# Designing a nanobody against a dinitrogenase cofactor biosynthesis protein

The target is a bacterial dinitrogenase iron-molybdenum cofactor biosynthesis domain-containing protein.

Target sequence: MLLSNPPEIQALRFGRIVIDNVVYNRDVIIFPDRVLSNWRRRDGHNLALEDLVEVLEGNPETIILGQGVFGRMKVSGDVREWITERGIELIVFRTEGARKAYNELREQRRVIAALHLSC

Starting nanobody, numbered sequentially along the chain: QVQLVESGGGLVQPGGSLRLSCAASRSISSLMAAGWYRQAPGKERESVASHWSGGTPYYADSVKGRFTISRDNAKNTVYLQMNSLKPEDTAVYYCTTMYDDSDPPSWGQGTQVTVSS

Computed backbone of the complex, before any changes:
């Protein structure tokens, strides 16, 4: 079922996020119309473009990346450049900052957020 | 609480330029984000431009290439340079800021921009 409004993050704790009253205990990608749970990266500390295939296929205006509570998911300059050269707004924060950006922007433009919930 | 005071609005002819200023009561060097929104009579508020820390500026499609967001940390001021103004740019323009310790963003009182021949 497509939502009439983009999903809203209601709570965030280490390893846990609540989105539209649903609890998730693993990394997520939030699309304008759904949440993909159990998002995994090939190298959990180094985000690569291959980890973002579903995100990019969603044709976002804005990508928000949550690096984890301690910022251990790193986003290289190469990945940042690839995204921004294609006219996509890229926002990268530790995941609490990413939550704030997502909730602020979710109704303003086509946002896809990929969030690492633990370290 | 951050106080935000917008200025620089006014009446301008199509094709003209204005620079909006947003003076903040708190240092802006540590902002998570600064933004400009606008609201025309009878319409919903819309994002015009924003700049999140560490990212590139965002612009609404209707203003790309014509508007530029910027800031001067020494003056605690965020700017919106508006060039090639059109009648459809007529609106009240609001400045917003967000800091790591604030949720939701702070808003200014707004400044009127009117583009008319």
């Amino acid at each position: 079922m497509l939502l009439s409004n983009p999903p809203e993050i209601q709570a965030l704790r280490f390893g846990r996020i609540v989105i539209d009253n649903v609890v998730y205990n693993r990394d997520v990608i939030i699309f304008p119309d759904r949440v993909l749970s159990n998002w995994r990266r090939r190298d959990g500390h180094n985000l690569a473009l291959e980890d973002l295939v579903e995100v990019l296929e969603g044709n976002p205006e804005t990508i928000i990346l949550g690096q984890g509570v301690f910022g251990r998911m790193k986003v290289s300059g190469d990945v940042r450049e690839w995204i921004t050269e294609r006219g996509i707004e890229l926002i990268v924060f530790r995941t609490e900052g990413a939550r704030k950006a997502y909730n602020e922007l979710r109704e303003q433009r086509r946002v896809i957020a990929a969030l690492h919930l633990s370290c | 609480q951050v106080q935000l005071v917008e200025s620089g609005g006014g009446l301008v002819q199509p094709g003209g330029s204005l620079r909006l200023s947003c003076a903040a009561s708190r240092s802006i060097s540590s902002l998570m984000a600064a933004g400009w929104y606008r609201q025309a009579p009878g319409k919903e508020r819309e994002s015009v431009a924003s700049h999140w820390s560490g990212g590139t500026p965002y612009y609404a499609d209707s203003v790309k290439g014509r508007f530029t967001i910027s800031r001067d940390n020494a003056k605690n001021t965020v700017y919106l340079q508006m060039n090639s103004l059109k009648p459809e740019d007529t609106a009240v323009y609001y400045c917003t800021t967000m800091y790591d310790d604030s949720d939701p963003p702070s808003w200014g009182q707004g400044t009127q921009v009117t583009v008319s021949s």

All structures and binding shifts here are computed predictions, unconfirmed by measurement.

## 1. How would binding shift if the binder took on Y58R?

It would likely weaken. The binder's Tyr58, in CDR2, rests against the target's Glu89 and Arg109. Arginine keeps both contacts but brings a positive charge near Arg109, a plausible source of repulsion. The binder also loses hydrogen bonds from Tyr37 to the target's Glu104 and from Ser50 to Arg109.

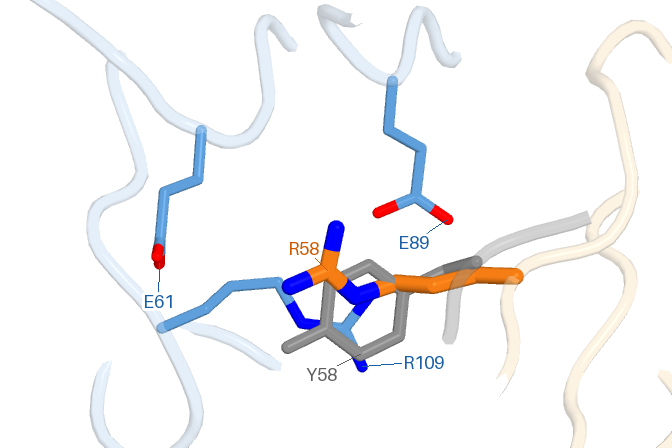
Y58R beside the target's Glu61, Glu89 and Arg109, with the old side chain gray, the new one orange and target residues blue. Only one of the repeated predictions is pictured each time, with dashes for its possible hydrogen bonds; a bond that most other predictions lack is treated as absent in the text.

## 2. How do S53F and G54D affect the favourability of binding?

It is predicted to fall. In CDR2, Asp54 gains a salt bridge to the target's Arg80, but Phe53 only grazes the target's Phe93, which serine packed against. The ring may fit poorly, though either change could be responsible.

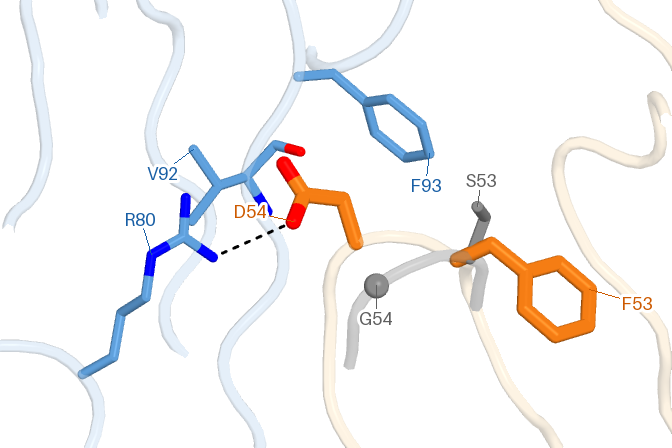
S53F and G54D near the target's Arg80, Val92 and Phe93.

## 3. What is the impact of T56Y on binding?

Strongly negative, most likely. Thr56 in CDR2 only brushes the target's Glu89. Tyrosine reaches the target's Thr84 instead, while the binder's Tyr37 stops packing against Gln108. The bulky ring may nudge the binder out of position.

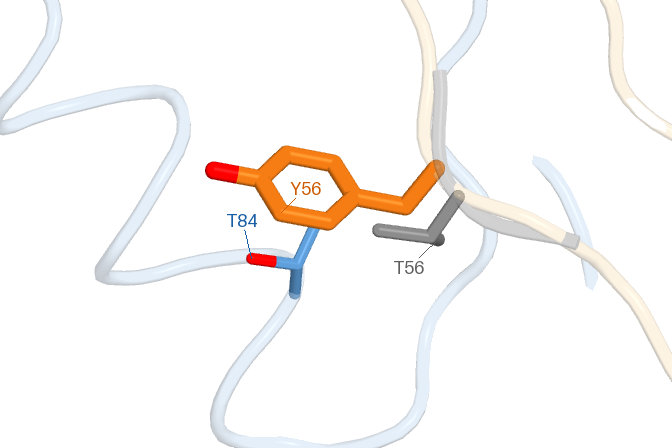
T56Y with the target's Thr84.

## 4. Would a variant with M32L and W52F outcompete the working design?

No, it is predicted to lose badly. Met32 in CDR1 spans the target's Phe93, Gly97 and Lys100, whereas leucine reaches only Phe93. Trp52 in CDR2 covers the target's Ile91, Phe93, Ala101, Glu104 and Leu105, and phenylalanine lets go of Glu104. Both replacements cover less surface, which new CDR3 contacts apparently cannot make up for.

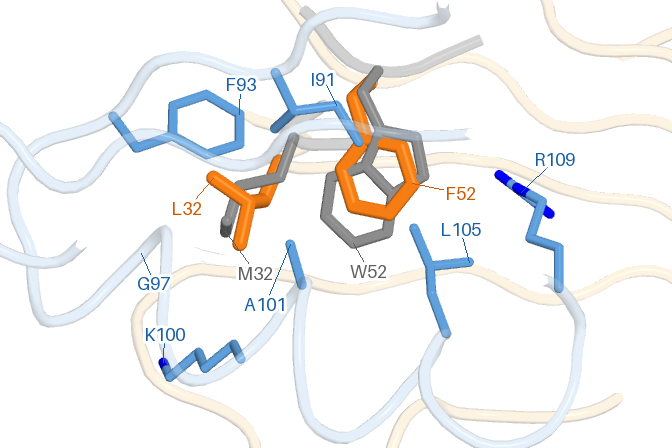
M32L and W52F against the target surface around Ile91, Phe93, Lys100 and Leu105.

## 5. What would happen to binding with G55S and D100E?

It would probably strengthen, so both changes enter the working design. Ser55 in CDR2 lightly touches the target's Glu89 and Leu90, and Glu100 in CDR3 keeps aspartate's backbone hydrogen bond to the target's Lys100. The binder's Met98 gains packing against Glu104, while Ser53 loosens from Phe93. These small shifts do not clearly explain the gain.

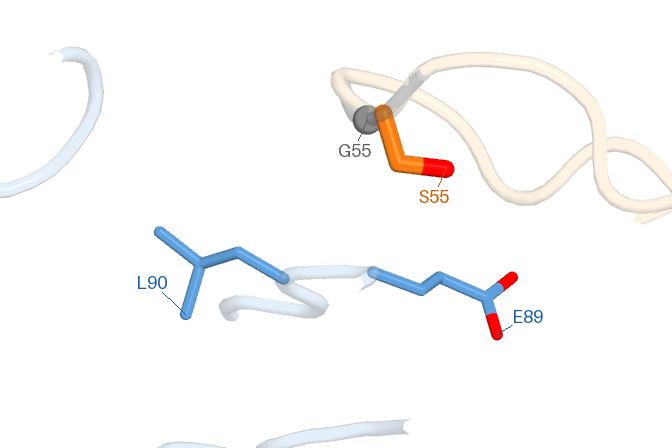
G55S beside the target's Glu89 and Leu90.

## 6. Does binding become more or less favourable with S53Y and Y58D?

Much less, the prediction says. The variant has no reliable bound pose, so its contacts are unknown. Aspartate removes the ring that lay against the target's Glu89 and Arg109 and could repel Glu89, while tyrosine may be too bulky beside Phe93.

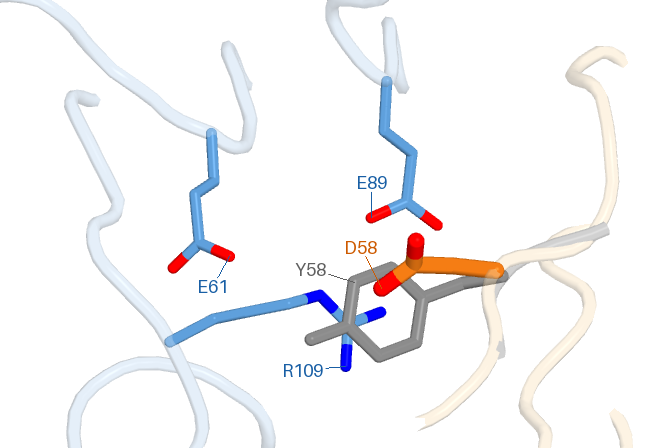
Y58D, laid onto the earlier design's pose, near the target's Glu61, Glu89 and Arg109.

## 7. How would you describe the effect of S50G and Y99K?

Very negative, most likely. Glycine removes the CDR2 hydroxyl that hydrogen-bonds to the target's Arg109. In CDR3, Lys99 skims the target's Lys100 much as tyrosine did. The lost bond is a natural suspect, but the added positive charge could also matter.

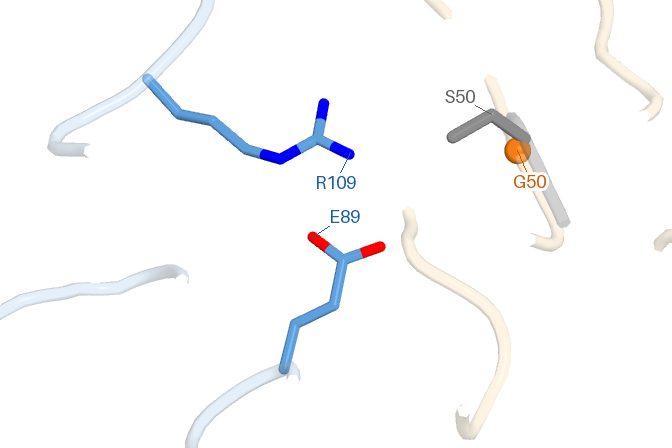
S50G near the target's Glu89 and Arg109.

## 8. Would M32L alone beat the working design?

No, plausibly it would lose. Leucine again keeps the target's Phe93 but gives up Gly97 and Lys100, suggesting that methionine's flexible reach matters. A salt bridge from the binder's Glu100 to the target's Arg94 does not compensate. The predicted loss is milder than in trial 4, hinting that W52F added to that one.

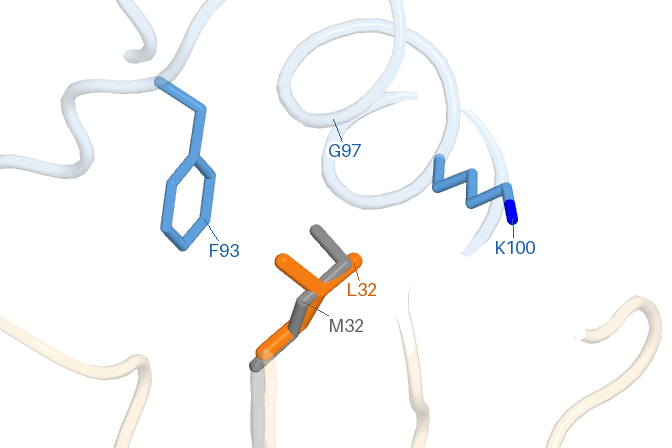
M32L with the target's Phe93, Gly97 and Lys100.

## 9. How would binding respond to S102D and D103E?

It would probably not shift, and the working design stays as it is. In CDR3, Glu103 preserves aspartate's salt bridge to the target's Arg99, and position 102 still only grazes Lys100. Either acid seems able to serve at 103.

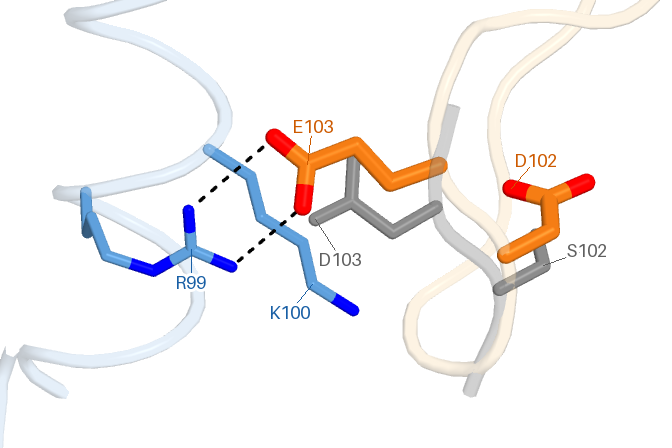
S102D and D103E beside the target's Arg99 and Lys100.

## 10. What do S53L and Y58W do to the favourability of binding?

It is predicted to rise, and both changes are carried forward. Leu53 packs against the target's Phe93, which serine was now scarcely touching. Trp58 keeps tyrosine's contacts with the target's Glu89 and Arg109 and adds packing and a hydrogen bond to Glu61. The framework's Ser47 also settles against the target's Gln108. Both larger side chains plausibly help, though their shares are unknown.

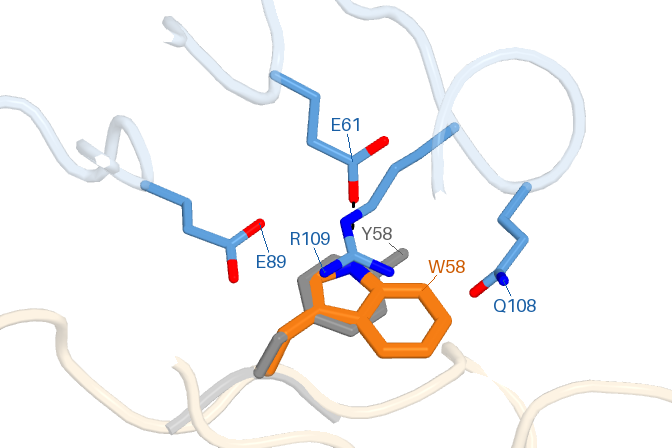
Y58W among the target's Glu61, Glu89, Gln108 and Arg109.

## 11. What impact does M98Q have?

A negligible one, most likely, and it is not kept. Gln98 in CDR3 packs against the target's Lys100, which methionine only brushed. However, the binder's Met32 loses its own contact with Lys100, and Tyr37 loses a hydrogen bond to the target's Gln108. The gains and losses may cancel.

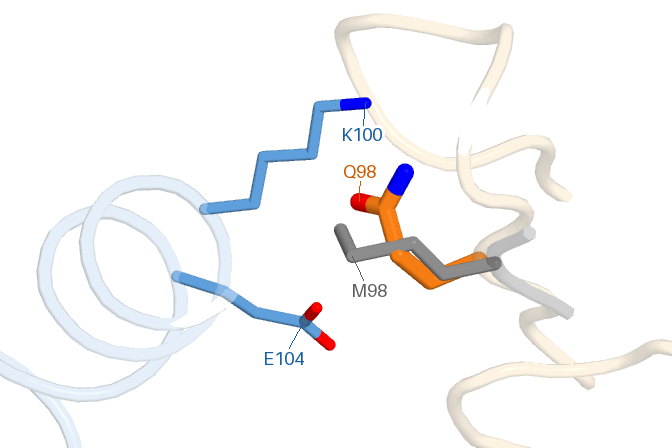
M98Q near the target's Lys100 and Glu104.

## 12. Would the L53F variant outcompete the working design?

No, it would probably lose. Phenylalanine makes only glancing contact with the target's Phe93, as in trial 2. Packing also lapses between the binder's Met32 and the target's Lys100, and between Ser47 and Gln108. This spot seems to suit leucine's branched shape better than a rigid ring.

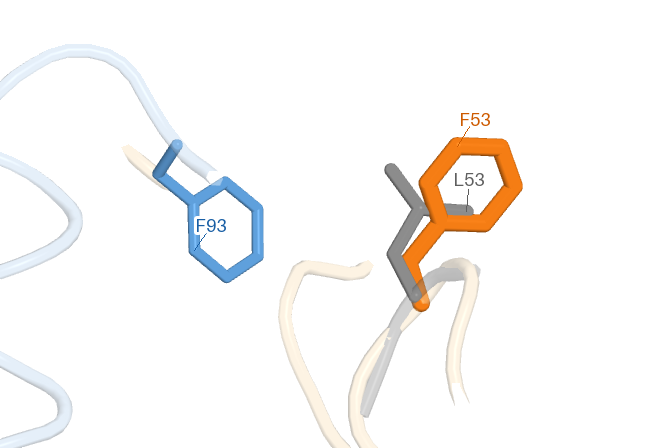
L53F beside the target's Phe93.

## 13. How would binding shift with W52M and E100D?

It would likely weaken sharply, with no dependable pose to inspect. Methionine lacks the broad ring that Trp52 lays over the target's hydrophobic patch around Ile91, Phe93 and Leu105. Aspartate also shortens Glu100, which forms a salt bridge to the target's Arg94 in the working design. Either could contribute.

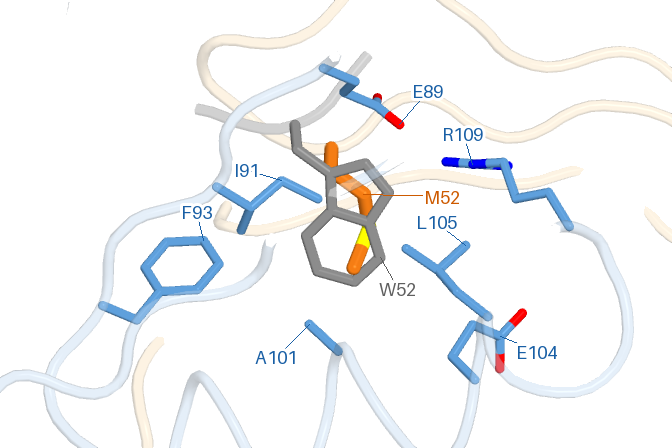
W52M near the target's Ile91, Phe93, Ala101, Glu104 and Leu105.

## 14. How is the favourability of binding affected by L53G and E100D?

It is expected to drop. Glycine gives up leucine's packing against the target's Phe93. Asp100 keeps the backbone hydrogen bond to the target's Lys100 but loses the Arg94 salt bridge, perhaps for lack of reach. Since E100D appears in both this trial and the previous one, the larger predicted loss there points toward W52M.

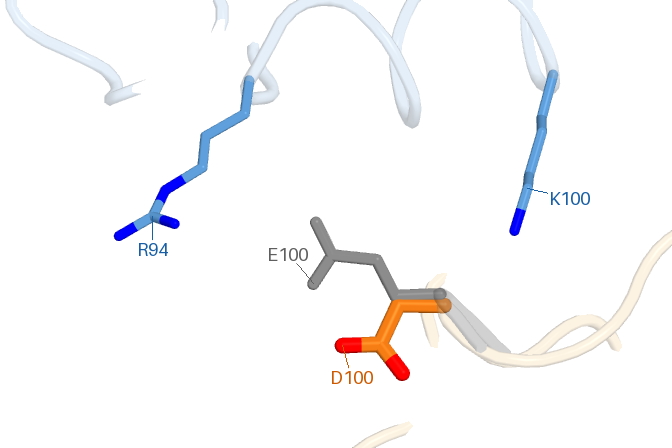
E100D with the target's Arg94 and Lys100.

## 15. What effect does D101L have on binding?

A negative one, most likely. Both side chains at this CDR3 position only skim the target's Lys100, and the binder's Ser47 stops packing against Gln108. The contacts explain little, though removing a negative charge near a lysine may cost some attraction.

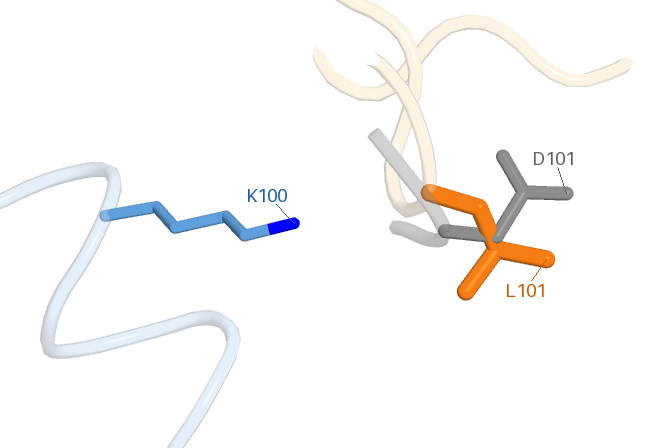
D101L near the target's Lys100.

## 16. Would S102G beat the working design?

Plausibly not; they look evenly matched, so serine stays. Glycine, like serine, makes only marginal contact with the target's Lys100. Together with trial 9, this suggests that the side chain at 102 matters little.

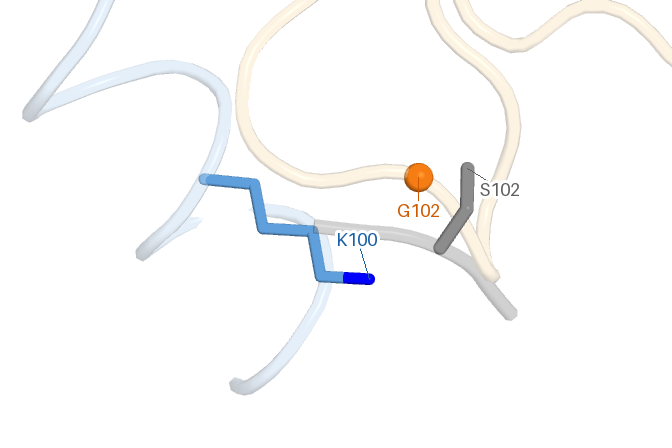
S102G near the target's Lys100.

## 17. What would T56A do to binding?

It would probably change little, and threonine stays. Alanine loses a faint contact with the target's Glu89 at no apparent cost. Position 56 seems to accept a smaller residue far more readily than the tyrosine of trial 3.

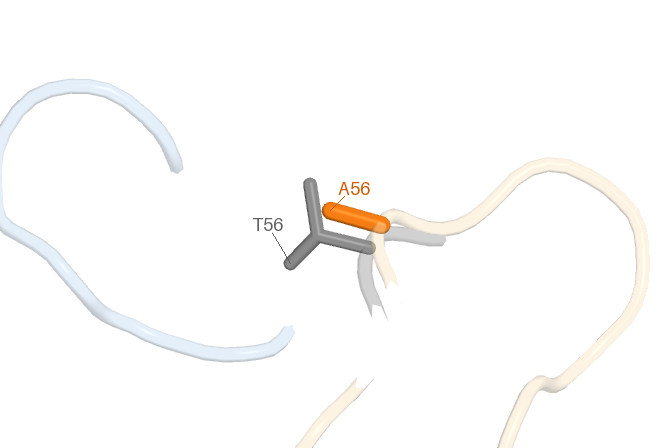
T56A, with no target residue close enough to draw.

## 18. Does P104A make binding more or less favourable?

More favourable, by prediction, so the change is kept. Neither proline nor alanine makes steady contact with the target from this CDR3 position. The neighbouring Asp103, however, gains a salt bridge to the target's Lys100, while also coming near the like-charged Glu96. Removing proline's backbone constraint may let the loop settle into a better position.

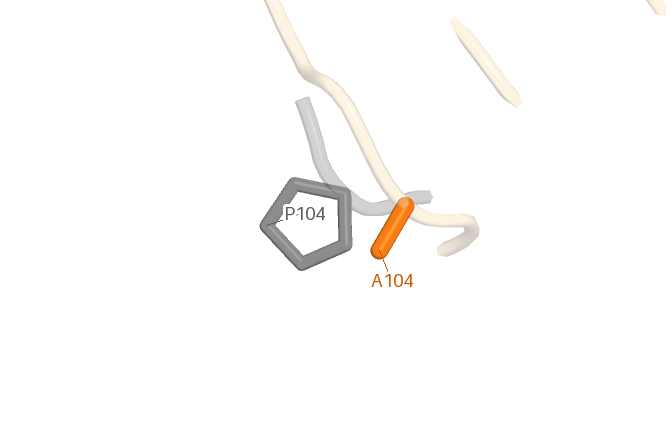
P104A, with no target residue close enough to draw.

## What this target wants from a binder

The best design carries S53L, G55S, Y58W, D100E and P104A. It is predicted to bind far better than the starting nanobody, with a confidently modelled interface.

Final sequence: QVQLVESGGGLVQPGGSLRLSCAASRSISSLMAAGWYRQAPGKERESVASHWLGSTPWYADSVKGRFTISRDNAKNTVYLQMNSLKPEDTAVYYCTTMYEDSDAPSWGQGTQVTVSS

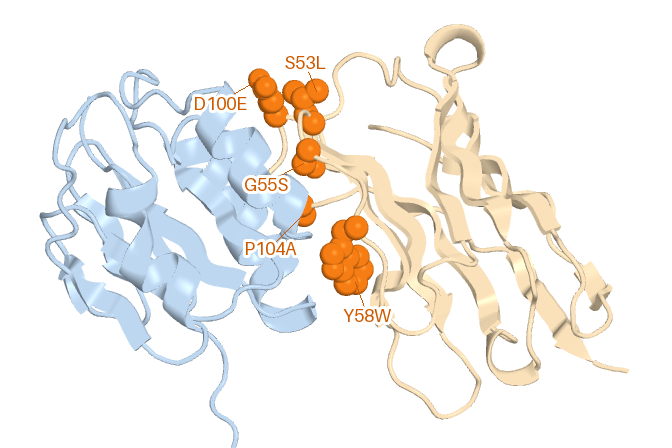
The final complex, with the target pale blue, the binder pale orange and the side chains that differ from the start as orange spheres.

The predictions favour close hydrophobic coverage around the target's Phe93: a broad tryptophan at binder position 52, a flexible methionine at 32 and a leucine at 53. They also favour a large aromatic at 58, where tryptophan spans the target's Glu61, Glu89 and Arg109.

Polar contacts flank this core. The binder's Ser50 hydrogen-bonds to the target's Arg109, Tyr37 to Glu104 and Gln108, and Ser47 to Gln108. The predictions favour an acidic CDR3 facing the target's Arg99 and Lys100, with glutamate at 100, aspartate at 101 and either acid at 103, followed by alanine instead of proline at 104. Positions 98 and 102 tolerate the changes tried.

The predictions argue against aromatic rings at binder positions 53 and 56, charged residues at 58, and trimming the side chains at 32, 50 or 52, although several of those changes were tested only in pairs.